Client: What surface does the binder cover on this Tetragenococcus adhesin?

The target sequence: METTEKETDEVDLGVIPYENLDTTADIQAKAQYLGCSIEDTGEEMNFVPEMSATIQNLNLYISGEGNEDYFGDFLEGASEISLQTGGKPINILDGNGEIIINAEDGEITYSI

The starting minibinder: SRRNFRMRAALLLALRDFQRFLHEESKGLTRSERRERVAEHEADLDAILREYPEAETEAADIVDQLRSLFRQAREALAQ

The two are predicted to dock like this:
């Protein structure tokens, strides 16, 4: 019960349009939540702190005076975003442009 | 919340994995193997929805996209 001689057709599932869920808006919303803008270099995605409160709080954390829960939001955000980029590495920068977090494929690969 | 973060991440990974299947991994598979793989991806979504029933409303955009792609794949494989 079956049509074996007709099974030679070459059904190409690649003709199904690549249905991008546009993660750009979701990523932008997360960047805004963190007080950062996005700089996409093509190979990596940089989150650049823009709000003065963000810069000040990151500086406090770097100096050892910071809130661990606040920095935890950046760690969680970086991990999630790196999954949404299909594994493209993401970096979070401090106010001086120094990398303070790397994430790739859902993993934190470096943090201060 | 961490729960909502994990829910969305799991769904986005499932979407990425199915799109990679459609456009890359399905090449060279028989029609029967492709149907089996589609069913496996459908089961993966079902497992996510069992753990995160709220996804149907709170992440409907991702869930609806996955279901649309599953439907299109099954229609293509039925021809």
């Amino acid at each position: 019960m079956e049509t074996t001689e007709k099974e030679t057709d070459e059904v190409d599932l690649g003709v199904i349009p690549y249905e991008n869920l546009d993660t750009t808006a979701d990523i932008q919303a997360k960047a805004q939540y963190l007080g950062c803008s996005i700089e996409d270099t093509g190979e990596e995605m940089n989150f650049v702190p823009e709000m003065s409160a963000t810069i000040q709080n990151l500086n406090l954390y770097i100096s050892g005076e910071g809130n661990e829960d606040y920095f935890g939001d950046f760690l969680e955000g970086a991990s999630e975003i790196s999954l949404q980029t299909g594994g493209k590495p993401i970096n979070i920068l401090d106010g001086n442009g120094e990398i303070i977090i790397n994430a790739e494929d859902g993993e934190i690969t470096y943090s201060i | 919340s961490r729960r909502n973060f994990r829910m969305r991440a799991a769904l986005l990974l499932a979407l990425r994995d199915f799109q990679r299947f459609l456009h890359e991994e399905s090449k060279g598979l028989t029609r029967s193997e492709r149907r089996e793989r589609v069913a496996e991806h459908e089961a993966d979504l079902d497992a996510i929805l069992r753990e995160y029933p709220e996804a149907e409303t709170e992440a409907a955009d991702i869930v609806d996209q996955l279901r649309s792609l599953f439907r299109q794949a099954r229609e293509a494989l039925a021809q």

Consultant: It covers an early stretch of short helices and loops, plus a later helix, where acidic and hydrophobic residues mingle. Every structure and effect on binding here is computed, not measured.

Client: The first trial is Phe5Asn with Gln72Tyr. How does it stack up against the starting design?

Consultant: Behind it in predicted binding. Phe5, on the binder's first helix, lies against target Glu76, Ser79 and Glu80, and Gln72, on its third, against target Ile16. The variant has no reliable placement, so contacts cannot explain the drop.

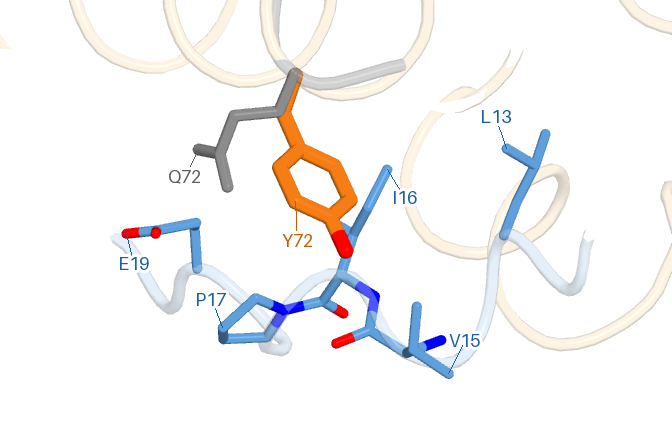
Gln72Tyr overlaid on the earlier pose near target Ile16 and Pro17, with the old side chain gray, the new orange and target residues blue. Throughout, dashed lines are the polar contacts of just the one model drawn; the discussion ignores those that don't recur across predictions.

Client: True or false: with Phe5Leu and Leu15Tyr, the binder no longer binds as well.

Consultant: False; predicted binding is far better, making this the baseline, our best so far. Leu5 settles against target Ala29, Lys30 and Tyr33. Where Leu15 only grazes target Leu21, tyrosine rests on it and Glu19, hydrogen bonding to the Glu19 backbone. Either mutation could be responsible.

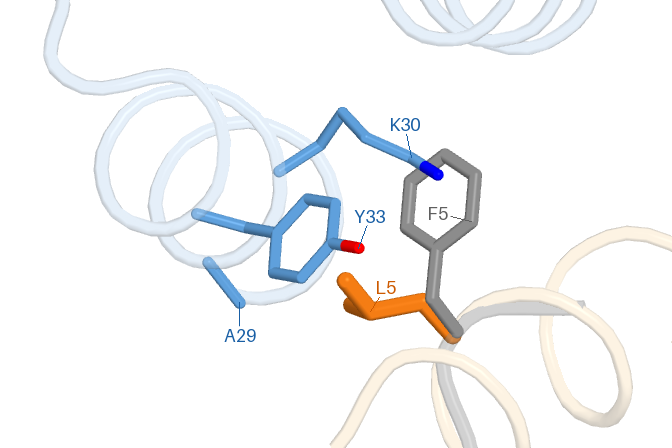
Phe5Leu by target Ala29, Lys30 and Tyr33, with the old binder overlaid on the new pose.

Client: Do Arg2Thr and Leu29Ile hurt binding?

Consultant: Yes, badly, in the prediction. Arg2 lies against target Tyr33 and forms a salt bridge with Asp73; short threonine hardly reaches Tyr33. Position 29, in a binder loop, has little contact either way. The binder shifts, and its Arg16 loses a salt bridge to target Asp105.

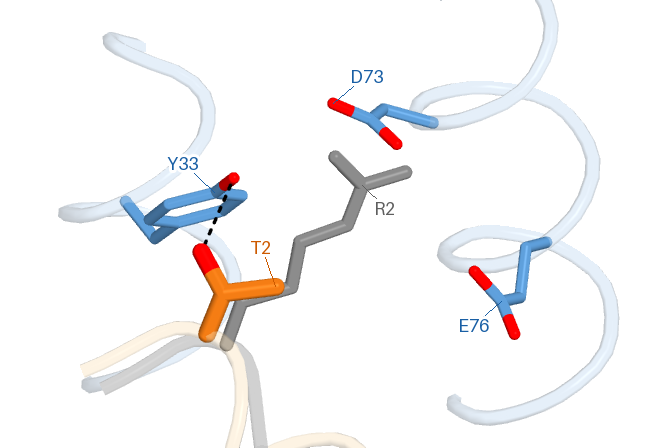
Arg2Thr near target Tyr33, Asp73 and Glu76.

Client: How does Leu5Phe with Arg34Gln compare?

Consultant: It is predicted to trail the baseline. Phe5 keeps target Lys30 and Tyr33 but loses Ala29, perhaps fitting less snugly. Gln34, on the second helix, retains arginine's hydrogen bond to the target Val11 backbone and adds packing there.

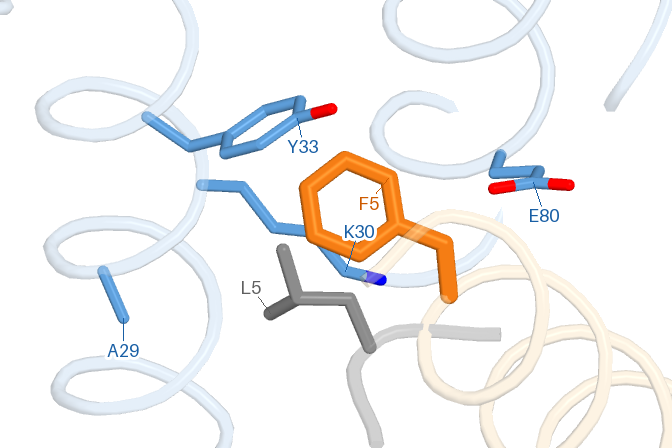
Leu5Phe among target Ala29, Lys30 and Tyr33.

Client: True or false: Ser32Asn with Gln72Val weakens binding.

Consultant: True, as modelled. Neither residue at 32 steadily touches the target, and Val72 meets target Ile16 as glutamine does. The contacts leave this unexplained.

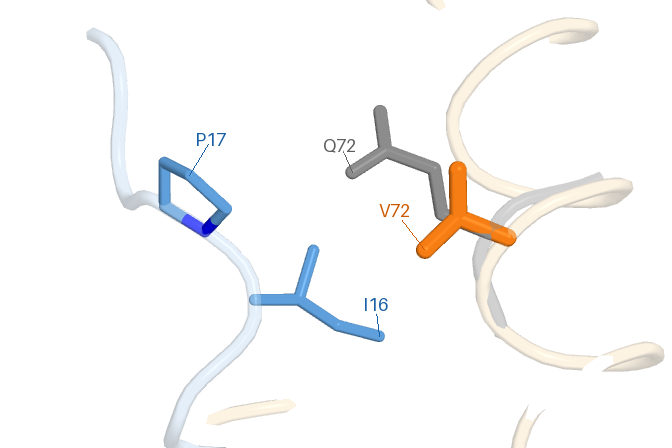
Gln72Val beside target Ile16 and Pro17.

Client: Does Leu12Tyr with Arg34Gln hurt?

Consultant: No, it is predicted to help, and both join the baseline. On the first helix, Tyr12 keeps leucine's contacts with target Leu21, Thr23 and Gln84, trading Asp26 for Leu83. The broad ring may suit that more hydrophobic neighbor. Gln34 again adds packing on target Val11, but neither mutation is tested alone.

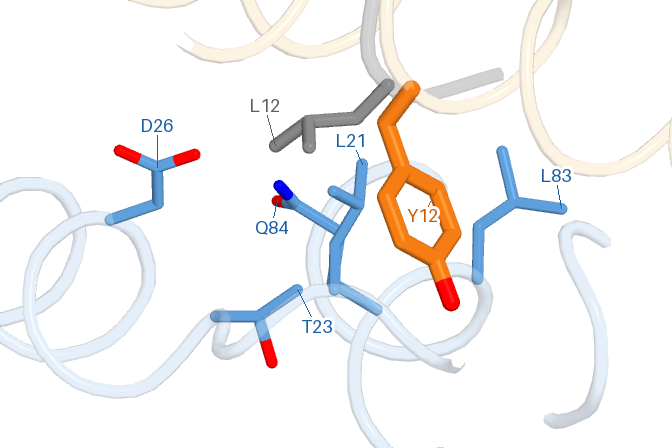
Leu12Tyr among target Leu21, Thr23, Asp26, Leu83 and Gln84.

Client: Where does Arg2Phe with Leu69His stand?

Consultant: Below the baseline in predicted binding. Phe2 keeps target Tyr33 but gives up arginine's salt bridges, by now with Glu76 and Glu80. His69, on the third helix, leans on target Ile16, which leucine only brushes. Binder Gln19 also loses its hydrogen bond to the target Glu19 backbone, so the cause is uncertain.

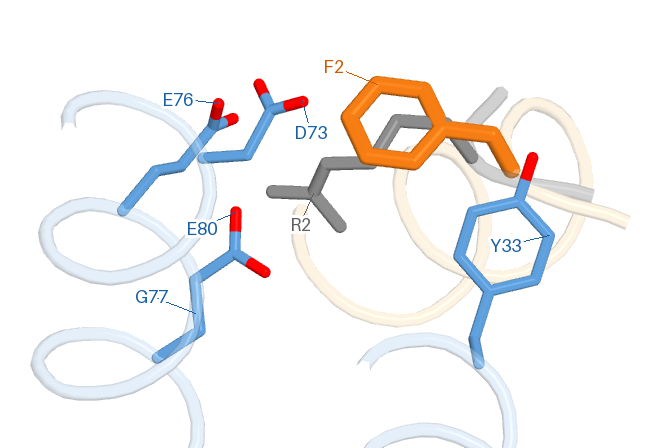
Arg2Phe near target Tyr33, Glu76 and Glu80.

Client: True or false: Leu5Glu with Arg31Tyr binds less well.

Consultant: True, by prediction. Glu5 loses target Ala29 and Tyr33 and brings negative charge near Glu80, a plausible repulsion. Tyr31, on the second helix, keeps target Val11 but loses the backbone hydrogen bond with Asp9.

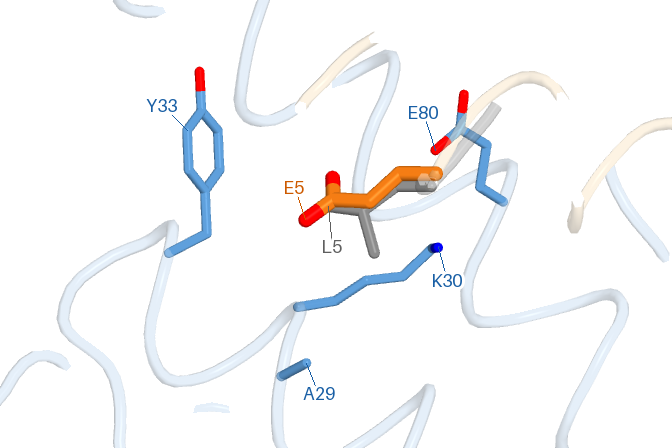
Leu5Glu near target Lys30, Tyr33 and Glu80.

Client: Do Arg8Lys and Leu29Tyr do harm?

Consultant: Yes, predicted binding falls sharply. Lys8, on the first helix, keeps the salt bridge to target Asp26 but loses arginine's packing there, while position 29 still just skims Glu10. Arginine's flat tip may matter, though the contacts change little for so large a drop.

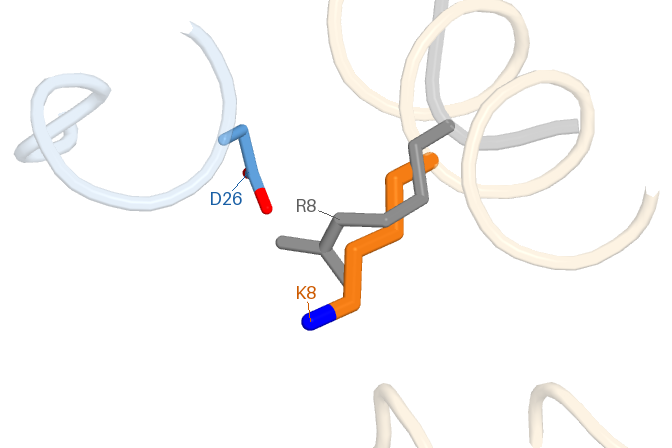
Arg8Lys beside target Asp26.

Client: How does Arg2Leu with Gln65Ile stack up?

Consultant: Ahead in predicted binding, so it becomes the baseline. Leu2 keeps target Tyr33 without the salt bridges, suggesting they are dispensable. On the third helix, Ile65 rests against target Glu19, whereas glutamine hydrogen bonds to it and touches Leu21. Binder Tyr15 gains a hydrogen bond to the target Leu21 backbone, which may contribute.

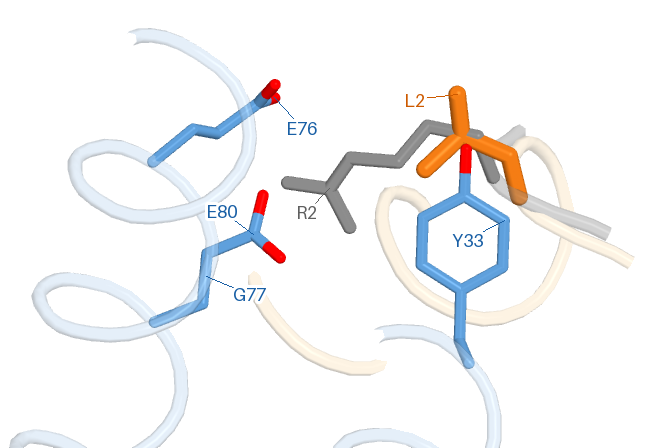
Arg2Leu near target Tyr33, Glu76 and Glu80.

Client: True or false: Leu2Arg with Ala76Leu costs binding strength.

Consultant: False; it is predicted to bind about as well, and the baseline stays. Arg2 keeps target Tyr33 and forms salt bridges with Asp73 and Glu76. On the third helix, Leu76 reaches target Leu13 and Ile16, where alanine makes scant contact. Their effects may be small or may cancel.

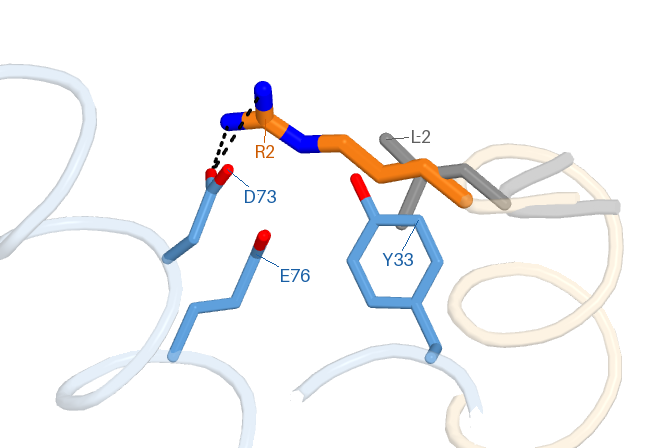
Leu2Arg near target Tyr33, Asp73 and Glu76.

Client: Do Leu2Met and Arg6Leu hurt?

Consultant: Yes, the predicted loss is large. Met2 still meets target Tyr33, but Leu6 gives up arginine's packing and salt bridge with Glu76. Removing that charge beside an acidic helix is the likelier cause.

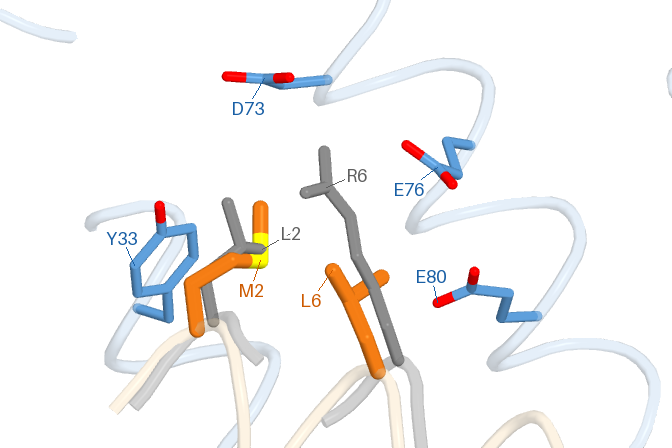
Leu2Met and Arg6Leu near target Tyr33, Glu76 and Glu80.

Client: How does Tyr15Ile with His23Phe compare?

Consultant: Far behind in predicted binding. Ile15 cannot make tyrosine's hydrogen bonds to the target backbone at Glu19 and Leu21. Further along the first helix, Phe23 keeps target Gly14 but loses Tyr18 and histidine's hydrogen bond to the Ile16 backbone. Both remove polar groups this loop probably favors.

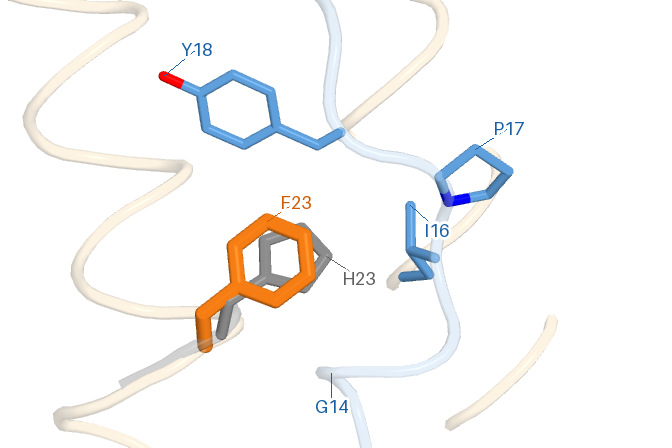
His23Phe beside target Gly14, Ile16 and Tyr18.

Client: True or false: Ala59Gly with Ala76Leu weakens binding.

Consultant: False; predicted binding improves, and both enter the baseline. Leu76 again covers target Leu13 and Ile16, plausibly burying hydrophobic surface. Position 59, also on the third helix, has no steady target contact either way. Still, Leu76 with Arg2 comes out level, so its share is uncertain.

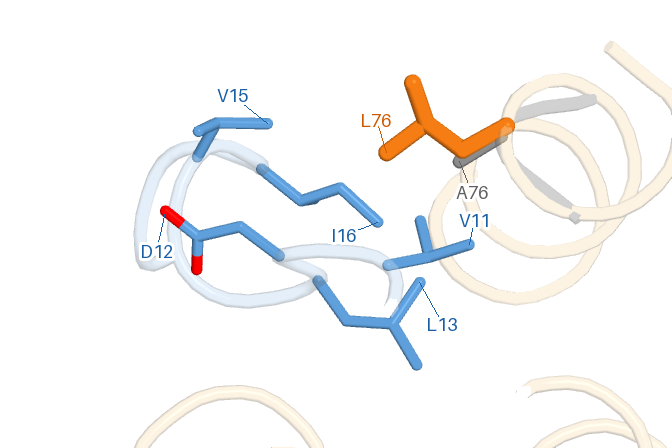
Ala76Leu near target Val11, Leu13 and Ile16.

Client: Does Gln72Leu with Leu76Pro hurt?

Consultant: Yes, severely, as modelled. Both baseline residues touch target Ile16, and Leu76 also Leu13, but the variant has no dependable pose. Proline may disrupt the helix, since it cannot donate a backbone hydrogen bond.

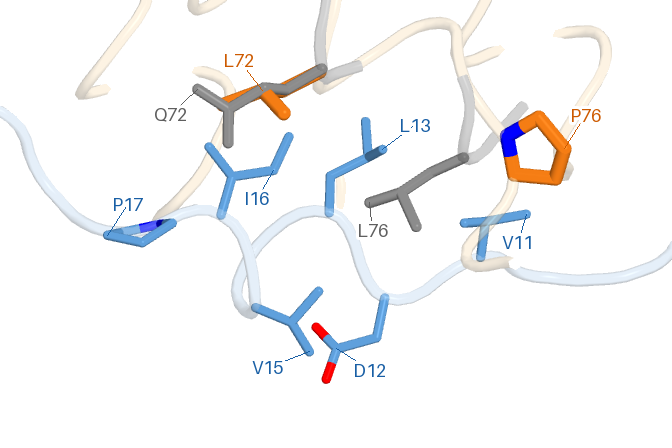
Gln72Leu and Leu76Pro overlaid on the earlier pose near target Leu13 and Ile16.

Client: Where does Tyr15Ile with Leu22Ile stand?

Consultant: Behind the baseline in predicted binding. Ile22, on the first helix, preserves leucine's packing on target Leu13 and Ile16 and its backbone hydrogen bond with Gly14. Ile15 touches target Leu21 but again lacks tyrosine's hydrogen bonds, making it the stronger suspect.

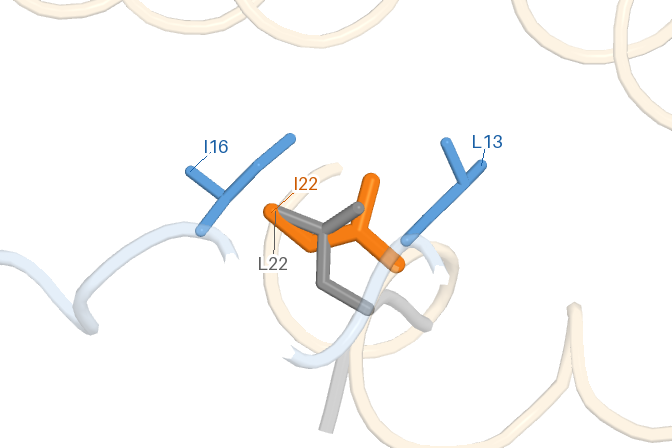
Leu22Ile beside target Leu13 and Ile16.

Client: Which design is best overall?

Consultant: The one carrying Arg2Leu, Phe5Leu, Leu12Tyr, Leu15Tyr, Arg34Gln, Ala59Gly, Gln65Ile and Ala76Leu. It is predicted to bind far better than the start, with a confidently modelled interface.

Its sequence: SLRNLRMRAALYLAYRDFQRFLHEESKGLTRSEQRERVAEHEADLDAILREYPEAETEGADIVDILRSLFRQARELLAQ

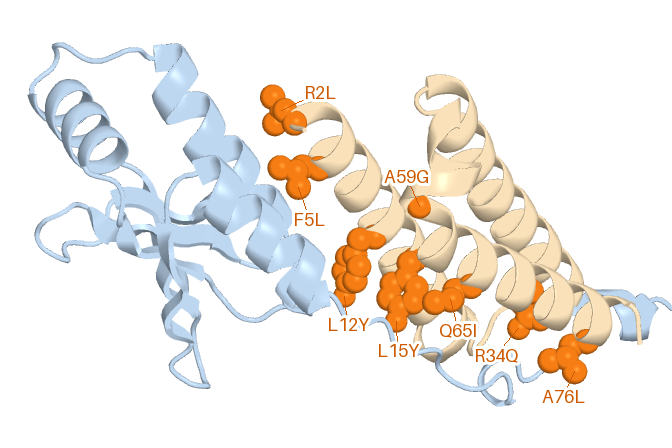
The final complex, with the target pale blue, the binder pale orange and the side chains changed from the start as orange spheres.

Client: So what does this target want from a binder?

Consultant: The predictions favor a first helix combining hydrophobic packing with well-placed polar groups. That means leucines at binder positions 2 and 5 against target Tyr33, tyrosine at 12 reaching target Leu83, and Tyr15 and His23 hydrogen bonding to the target loop's backbone. Binder arginines at 6, 8, 16 and 20 pair with target Glu76, Asp26 and Asp105. Hydrophobic side chains at 21, 22, 76 and 77 cover target Leu13, with Gln34 alongside at target Val11.

Because the mutations come in pairs, individual credit stays tentative. The predictions argue against a short side chain at 2, an acid at 5, replacing Arg6 or Arg8, removing the hydrogen-bonding groups at 15 and 23, and putting proline in the third helix.